The starting design was an 84-residue minibinder directed against a bacterial protein containing an integrase catalytic domain.

Target sequence: MKTMGLKSRIRALKYRSYKSGCVGMVANNILQRQFKANRPNQKWATDVTEFNVNGEKLYLSPIIDLFNGEIITFRIQRKLNYELVKEMLIHALAKLKRHEKPILHSDQGWQYQMAHYQQQLKQHGLIQSMSRKGNCLDNAVIESFFGILKSECFHGEKFQTIDELEKTIQEYIHYYNHERIKVKLQGLSPVQYRKQFLKTA

Starting binder: MITLYFRLSPDKVVFRIIKGKGILNVVIRKNSMKVYRVRGEDLERILKIIRRLKREHRGTLEELTLRILEEVARKFDVKIIELN

Predicted starting complex, target first:
């Protein structure tokens, strides 16, 4: 026995809800075509964002894959020092297969100009890219991620401690990568989209 | 206005439900449910509905999903968008 009646009922509910108009869902695709990576681990971006809880600061440094918006690795710290990006980078490089050599893009922050950072990239054969005037569009993907993260798990919430916020961010990034459905990924999460791509490549 | 995004697959249904700054992010599997975030009075009411229907339901995820969508659409002004 087929369940085609259930699919028809779901379609009818979508039609009824659509009467209010659903406009604007396509605009982001145009901008992203200019900066699109065609496969995983082709182009990465990194940046740091700050949170404030009761006067105390917490810093998040992720690497995002421009192919699907997946968070490749991240580090969270209370201090804004080189260790924040160093540990993040070491873990990211450890995940690469021998032939994978993404371009790693950042702003011109002092942490990305550290000799150790640049040496690690060179030793692994990665090209470093930094923003200049007119290049800030690559940062749009990671800035969008920070906006989504803050909107969905930080703003409008009351945190008792920095540790509570840190745990929340860690859980959110797992959800974002593995479960959060994205319109531009055909309703898949970033990890699901990458796995589907690799299965059919 | 409440916007409800969902994706139904063989093993789970994922809901992303939004009203202004309010959110409800939940993943439902046959034998479990994980709520990643709920914020906002209407979203908490929707979560209550989802928990009740999940607890009472004895059929497929597709049937449960339909029941959830029907009850939420009946009780709230909601735009429903299935992602494929």
């Amino acid at each position: 026995m087929k369940t085609m009646g259930l699919k028809s009922r779901i379609r009818a509910l979508k039609y009824r809800s659509y009467k209010s108009g659903c406009v604007g869902m396509v605009a982001n695709n145009i901008l992203q075509r200019q900066f699109k990576a065609n496969r995983p681990n082709q182009k990465w971006a990194t940046d740091v964002t700050e949170f404030n809880v009761n006067g105390e600061k917490l810093y998040l440094s992720p690497i995002i894959d421009l192919f699907n918006g997946e968070i490749i690795t991240f580090r969270i710290q209370r201090k804004l020092n080189y260790e924040l990006v160093k540990e993040m980078l070491i873990h990211a490089l450890a995940k690469l297969k021998r032939h994978e050599k993404p371009i790693l893009h950042s702003d011109q922050g002092w942490q990305y100009q550290m000799a150790h950072y640049q040496q690690q990239l060179k030793q692994h054969g990665l090209i470093q890219s930094m923003s200049r005037k007119g290049n800030c569009l690559d940062n749009a993907v990671i800035e969008s991620f920070f906006g989504i993260l803050k909107s969905e798990c930080f703003h409008g919430e009351k945190f008792q401690t920095i540790d509570e916020l840190e745990k929340t961010i860690q859980e959110y990034i797992h959800y974002y990568n593995h479960e959060r459905i994205k319109v531009k990924l055909q309703g898949l999460s970033p990890v699901q989209y990458r796995k589907q791509f690799l299965k059919t490549a | 206005m409440i916007t409800l995004y969902f994706r139904l697959s063989p093993d789970k249904v994922v809901f992303r439900i939004i009203k202004g700054k309010g959110i409800l992010n939940v993943v439902i599997r046959k034998n479990s449910m994980k709520v990643y975030r709920v914020r906002g009075e209407d979203l908490e009411r929707i979560l209550k509905i989802i928990r009740r229907l999940k607890r009472e339901h004895r059929g497929t995820l597709e049937e449960l999903t339909l029941r959830i969508l029907e009850e939420v659409a009946r009780k709230f002004d909601v735009k429903i968008i299935e992602l494929n």

In the model, the binder's first four strands lay against the target's C-terminal region, around Tyr175, Glu179 and Ile181. Its second helix and fifth strand met the target's N-terminal segment, including Leu6, Arg9 and Leu13. All structures, and all verdicts on whether a mutation strengthened, weakened or maintained binding, came from computation rather than measurement.

## Step 1: R39K

Binder Arg39, in a loop, hydrogen-bonded to the backbone of target Ser151 and His155 and rested against Gly156. The lysine variant was predicted to bind more weakly. It could not be placed reliably on the target. Lysine retains the charge, so arginine's branched array of hydrogen-bond donors was probably what mattered.

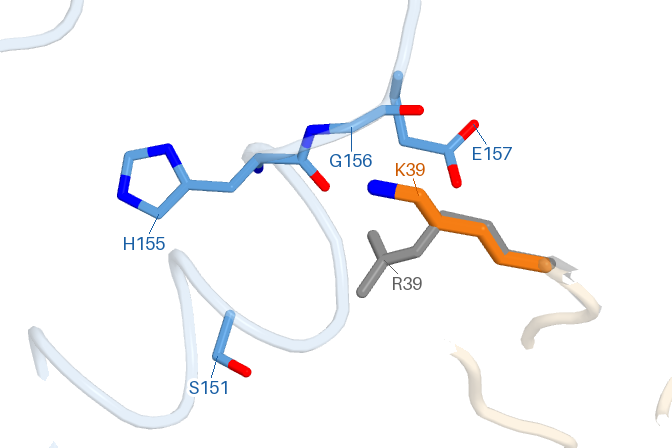
R39K overlaid on the earlier pose, with the old side chain in gray, the new one in orange, and target Ser151, His155, Gly156 and Glu157 in blue. Dashes in these pictures mark polar contacts in a single prediction; a bond that most other predictions lack is treated as absent in the text.

## Step 2: N84H

The binder's last residue, Asn84, only grazed target Gln186 and Gly187. The predicted effect of histidine was negative. No dependable binding arrangement emerged, a result that such marginal contacts did not explain.

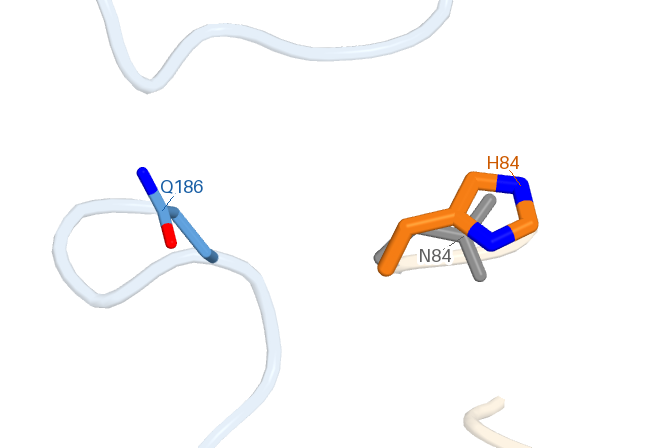
N84H beside target Gln186.

## Step 3: K12E

Lys12, on the binder's second strand, formed a salt bridge with target Glu179. Reversing its charge was expected to reduce affinity sharply. The variant's placement was uncertain, plausibly because an attraction had become a repulsion between carboxylates.

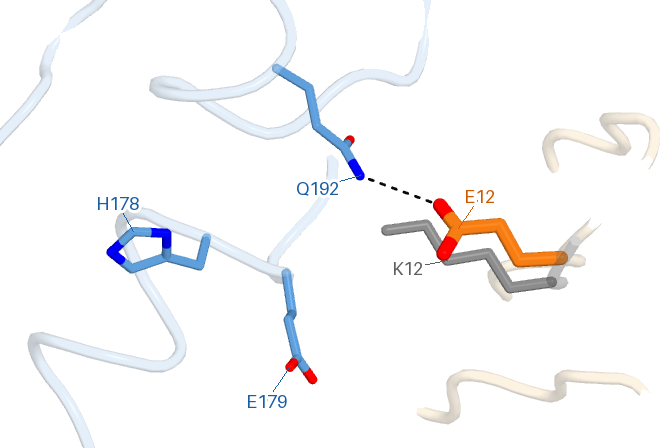
K12E with target His178, Glu179 and Gln192.

## Step 4: N25R

On the binder's third strand, Asn25 lay against target Tyr175 and hydrogen-bonded to it. Arginine here was predicted to be strongly deleterious. The complex was left poorly defined, suggesting that a long cation did not fit where the compact, neutral amide had.

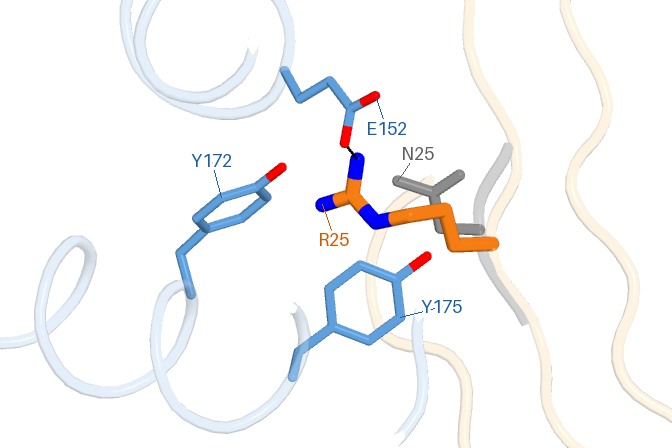
N25R with target Glu152, Tyr172 and Tyr175.

## Step 5: E62R

Glu62, in the binder's second helix, touched target Leu6 and Lys7. Its replacement by arginine was expected to reduce affinity. No reliable pose was found; added positive charge may have been unwelcome beside this lysine- and arginine-rich stretch of the target.

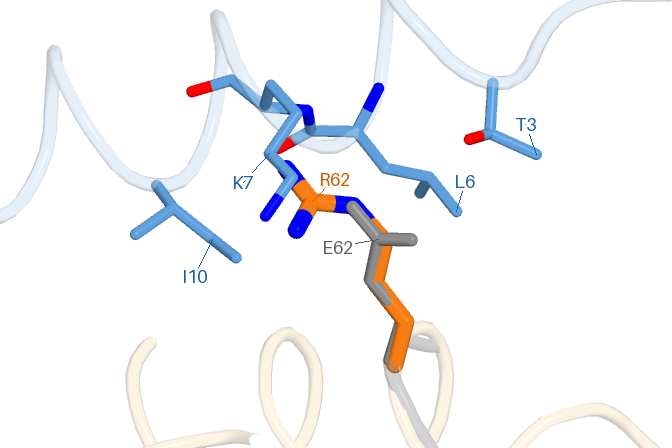
E62R overlaid on the earlier pose, with target Thr3, Leu6, Lys7 and Ile10.

## Step 6: R16V

Binder Arg16, on the second strand, lay against target Ile181 and the like-charged Arg180, and hydrogen-bonded to the Ile181 backbone. With valine, the binder was predicted to bind far more weakly and had no well-defined position. Arginine's reach and hydrogen bonding apparently outweighed any repulsion it incurred.

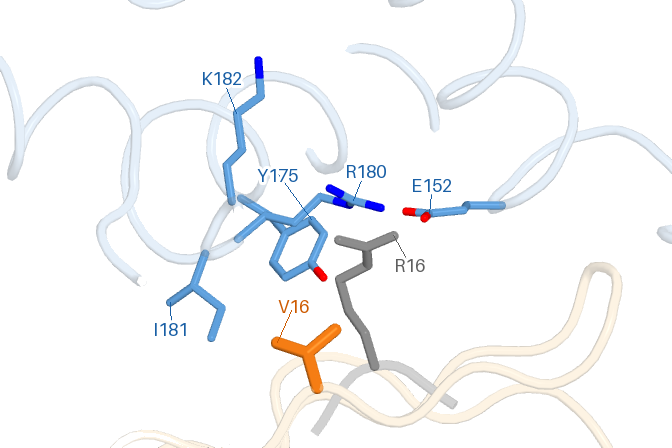
R16V with target Glu152, Tyr175, Arg180 and Ile181.

## Step 7: L83V

Leu83, in the binder's C-terminal loop, contacted target Ile181, Val183 and Gly187. Shortening it to valine was predicted to be beneficial, and this variant replaced the starting design as the current lead.

Val83 still touched target Ile181 and Gly187, but not the target's own Val183. Binder Tyr5 now reached target Ile181, while binder Arg7 traded contacts along target Gln186 to Leu188 for hydrogen bonds to Gln192 and the Glu179 backbone. The smaller side chain may have let the first strand settle more favorably.

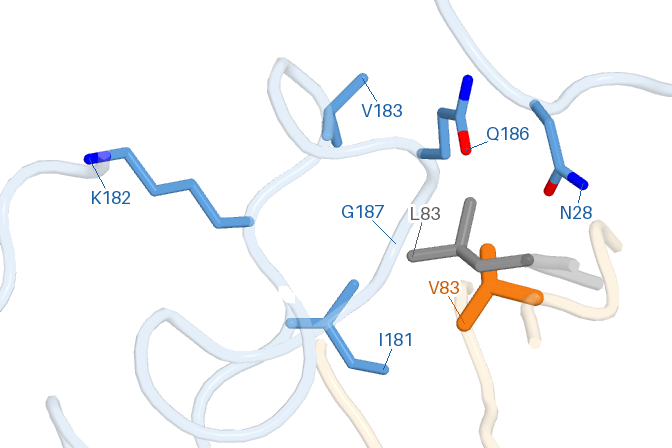
L83V with target Ile181, Val183, Gln186 and Gly187.

## Step 8: I80V

In the current lead, Ile80 on the fifth strand only brushed target Leu13, Lys14, Ser17 and Tyr18. Valine was predicted to be neutral and was not retained. It made no persistent contact, and packing of binder Arg37 against target Glu157 and of binder Lys79 against target Tyr18 lapsed. These contacts seemingly contributed little.

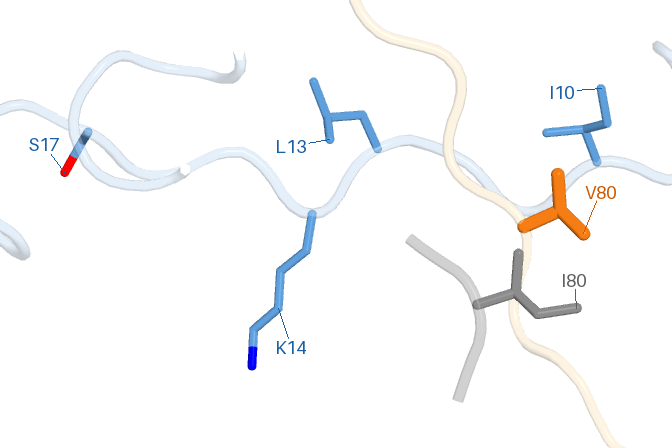
I80V with target Ile10, Leu13, Lys14 and Ser17.

## Step 9: L66E

Leu66, in the binder's second helix, rested on target Leu6 and Arg9. Glutamate was expected to leave affinity about the same, so the current lead stood. Glu66 found no steady partner, and the binder shifted, losing some packing against target Ile10 and Glu179. A negative charge near the basic N-terminal segment might have offset these losses, although no specific contact showed this.

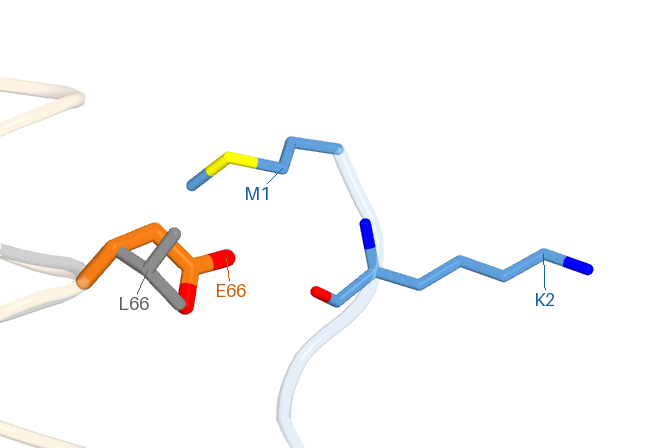
L66E with target Met1 and Lys2, the earlier binder superimposed on the new pose.

## Step 10: R7I

From the first strand, binder Arg7 hydrogen-bonded to target Gln192 and the backbone of Glu179 and Gly187, while lying against Ile181 and Gln192. The predicted effect of isoleucine was strongly negative. No trustworthy complex resulted, probably because a short hydrocarbon side chain could supply none of those hydrogen bonds.

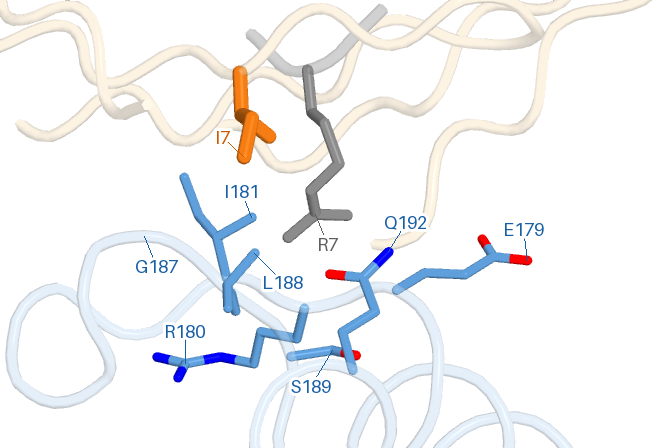
R7I with target Glu179, Ile181, Gly187 and Gln192.

## Step 11: N25K

In the current lead, Asn25 hydrogen-bonded to target Glu152 and touched Tyr175. The lysine variant was predicted to bind much more weakly, and its orientation was unresolved. As with arginine, the nearby acid did not rescue a long cation, which suggested a need for a small polar residue.

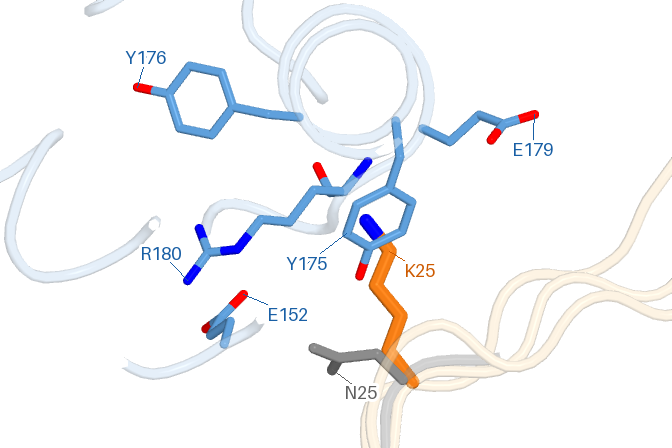
N25K overlaid on the earlier pose, with target Glu152, Tyr175, Glu179 and Arg180.

## Step 12: E62M/E63R/I81A

The binder's helical Glu62 and Glu63 both contacted target Leu6, and its fifth-strand Ile81 touched target Tyr18. Together, the mutations were expected to reduce affinity greatly. The variant lacked a credible pose. Removing acids near a basic segment and trimming a hydrophobic side chain could both have contributed, but their effects could not be separated.

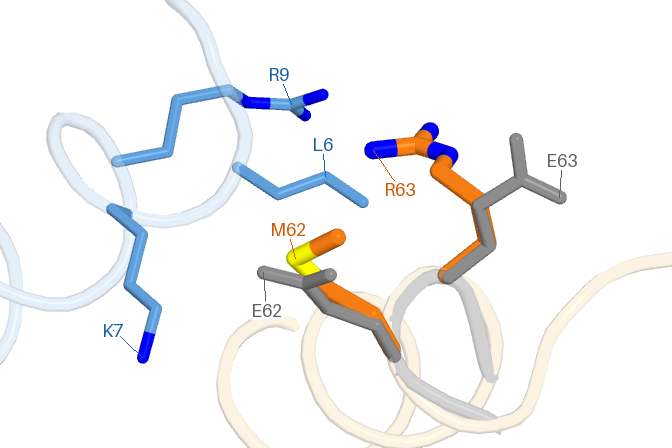
E62M/E63R overlaid on the earlier pose, with target Leu6, Lys7 and Arg9.

## Step 13: S9E

Ser9, on the binder's first strand, had no lasting contact with the target. Glutamate was expected to enhance affinity substantially, and S9E joined L83V in the current lead.

Glu9 hydrogen-bonded to target Gln192, whose amide had probably been beyond serine's reach. Binder Tyr36 gained packing against target Glu152 and Cys153. Meanwhile, binder Lys12 exchanged its salt bridge with target Glu179 for simple packing, and binder Arg7 and Val14 no longer lay against target Gln192 and Glu179, respectively. The benefit may therefore have reflected wider adjustment as well as the new bond.

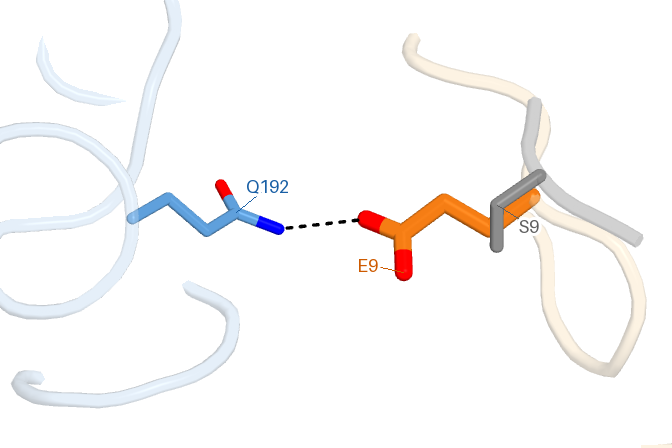
S9E beside target Gln192.

## Step 14: R7K/R16E/V27I

Binder Arg7 still hydrogen-bonded to target Glu179, Gly187 and Gln192. Binder Arg16 now formed a salt bridge with target Glu152, and Val27 on the binder's third strand touched target Tyr175 and Glu179. The combination was predicted to be highly deleterious, and no reliable structure was obtained. Glu16 may have repelled target Glu152, and Lys7 may have sustained fewer hydrogen bonds, but no single mutation could be blamed.

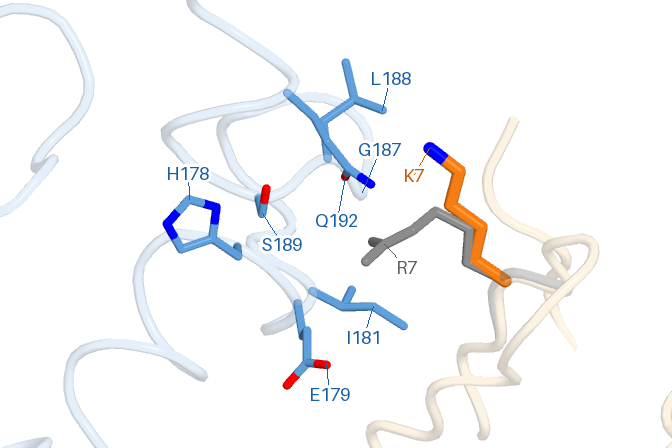
R7K with target Glu179, Ile181, Gly187 and Gln192.

## Step 15: K79D/E82R/N84L

By this point, Lys79 and Glu82 on the binder's fifth strand had no stable target partners, and its Asn84 only skimmed target Gln186 and Leu188. The triple mutant was predicted to bind more tightly and became the current lead.

The binder shifted. Asp79 formed a salt bridge with target Arg11, Arg82 paired backbone to backbone with target Arg11 and Leu13, and Leu84 lightly touched target Leu188. Binder Glu70 and Ile80 gained packing against target Leu6 and Ile10, respectively, and the backbone of binder Val78 bonded to target Arg9, while binder Val83 left target Ile181. Closer pairing with the N-terminal segment was a plausible cause, though the credit belonged to the set, especially as backbone bonds do not require arginine.

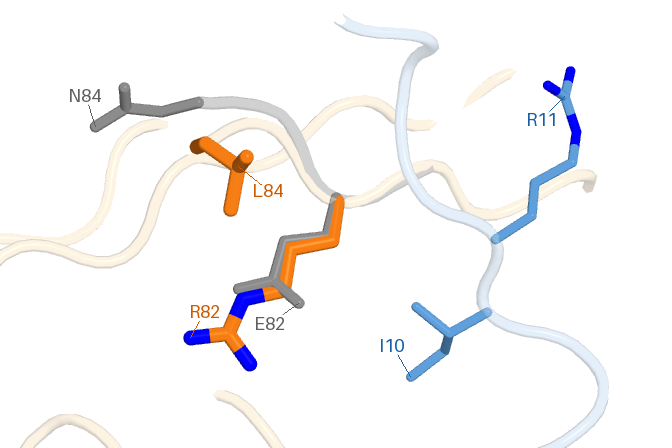
E82R/N84L with target Ile10 and Arg11, the earlier binder superimposed on the new pose.

## Step 16: R37N

Arg37, on the binder's fourth strand, shared a main-chain hydrogen bond with target Glu152. Asparagine had a strongly negative predicted effect and was not kept. Asn37 merely rested against Glu152, binder Asn25 lost its hold on target Tyr175, and binder Lys34 lost its salt bridge with target Glu179. Asparagine, a poor strand former, may have disturbed the sheet's alignment.

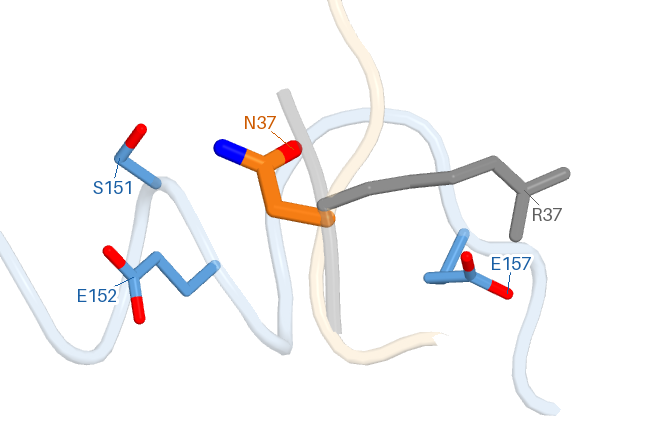
R37N with target Ser151, Glu152 and Glu157.

## The resulting design and the target's preferences

The best design came from step 15, carried S9E/K79D/E82R/L83V/N84L, and was predicted to bind far more tightly than the starting design.

Final binder: MITLYFRLEPDKVVFRIIKGKGILNVVIRKNSMKVYRVRGEDLERILKIIRRLKREHRGTLEELTLRILEEVARKFDVDIIRVL

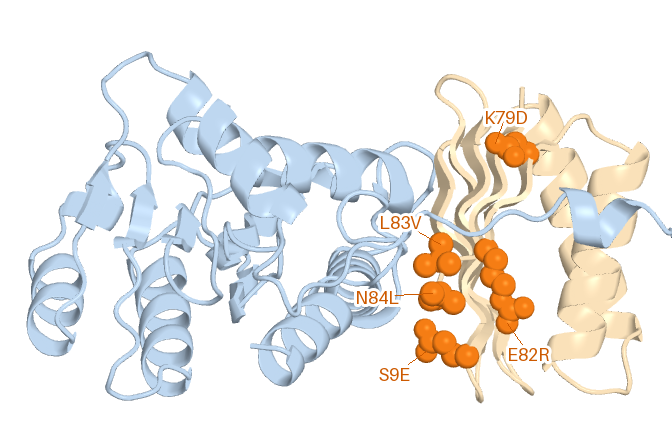
The final complex, with the target in pale blue, the binder in pale orange, and side chains differing from the start as orange spheres.

The predictions favored a sheet that engaged both ends of the target sequence. Against the C-terminal region, they favored arginine at binder position 7 for hydrogen bonds to the target backbone and Gln192, at 16 beside target Glu152 and Ile181, and at 39 beside target Gly156 and Glu157. They also preferred glutamate at binder position 9, a compact asparagine at 25, and arginine over asparagine at 37. In the final model, binder Tyr5, Val14, Val27 and Tyr36 supplied packing around target Ile181 and Tyr175, while binder Lys12, Arg29 and Lys34 surrounded target Glu179.

Against the basic N-terminal segment, the favored arrangement combined backbone pairing along the fifth strand with an acid at binder position 79. Valine was preferred to leucine at 83, and positions 66 and 80 tolerated the changes tried. The predictions argued against an acid at 12, long cations at 25, arginine at 62, histidine at 84, and shorter replacements for the arginines at 7, 16, 37 and 39.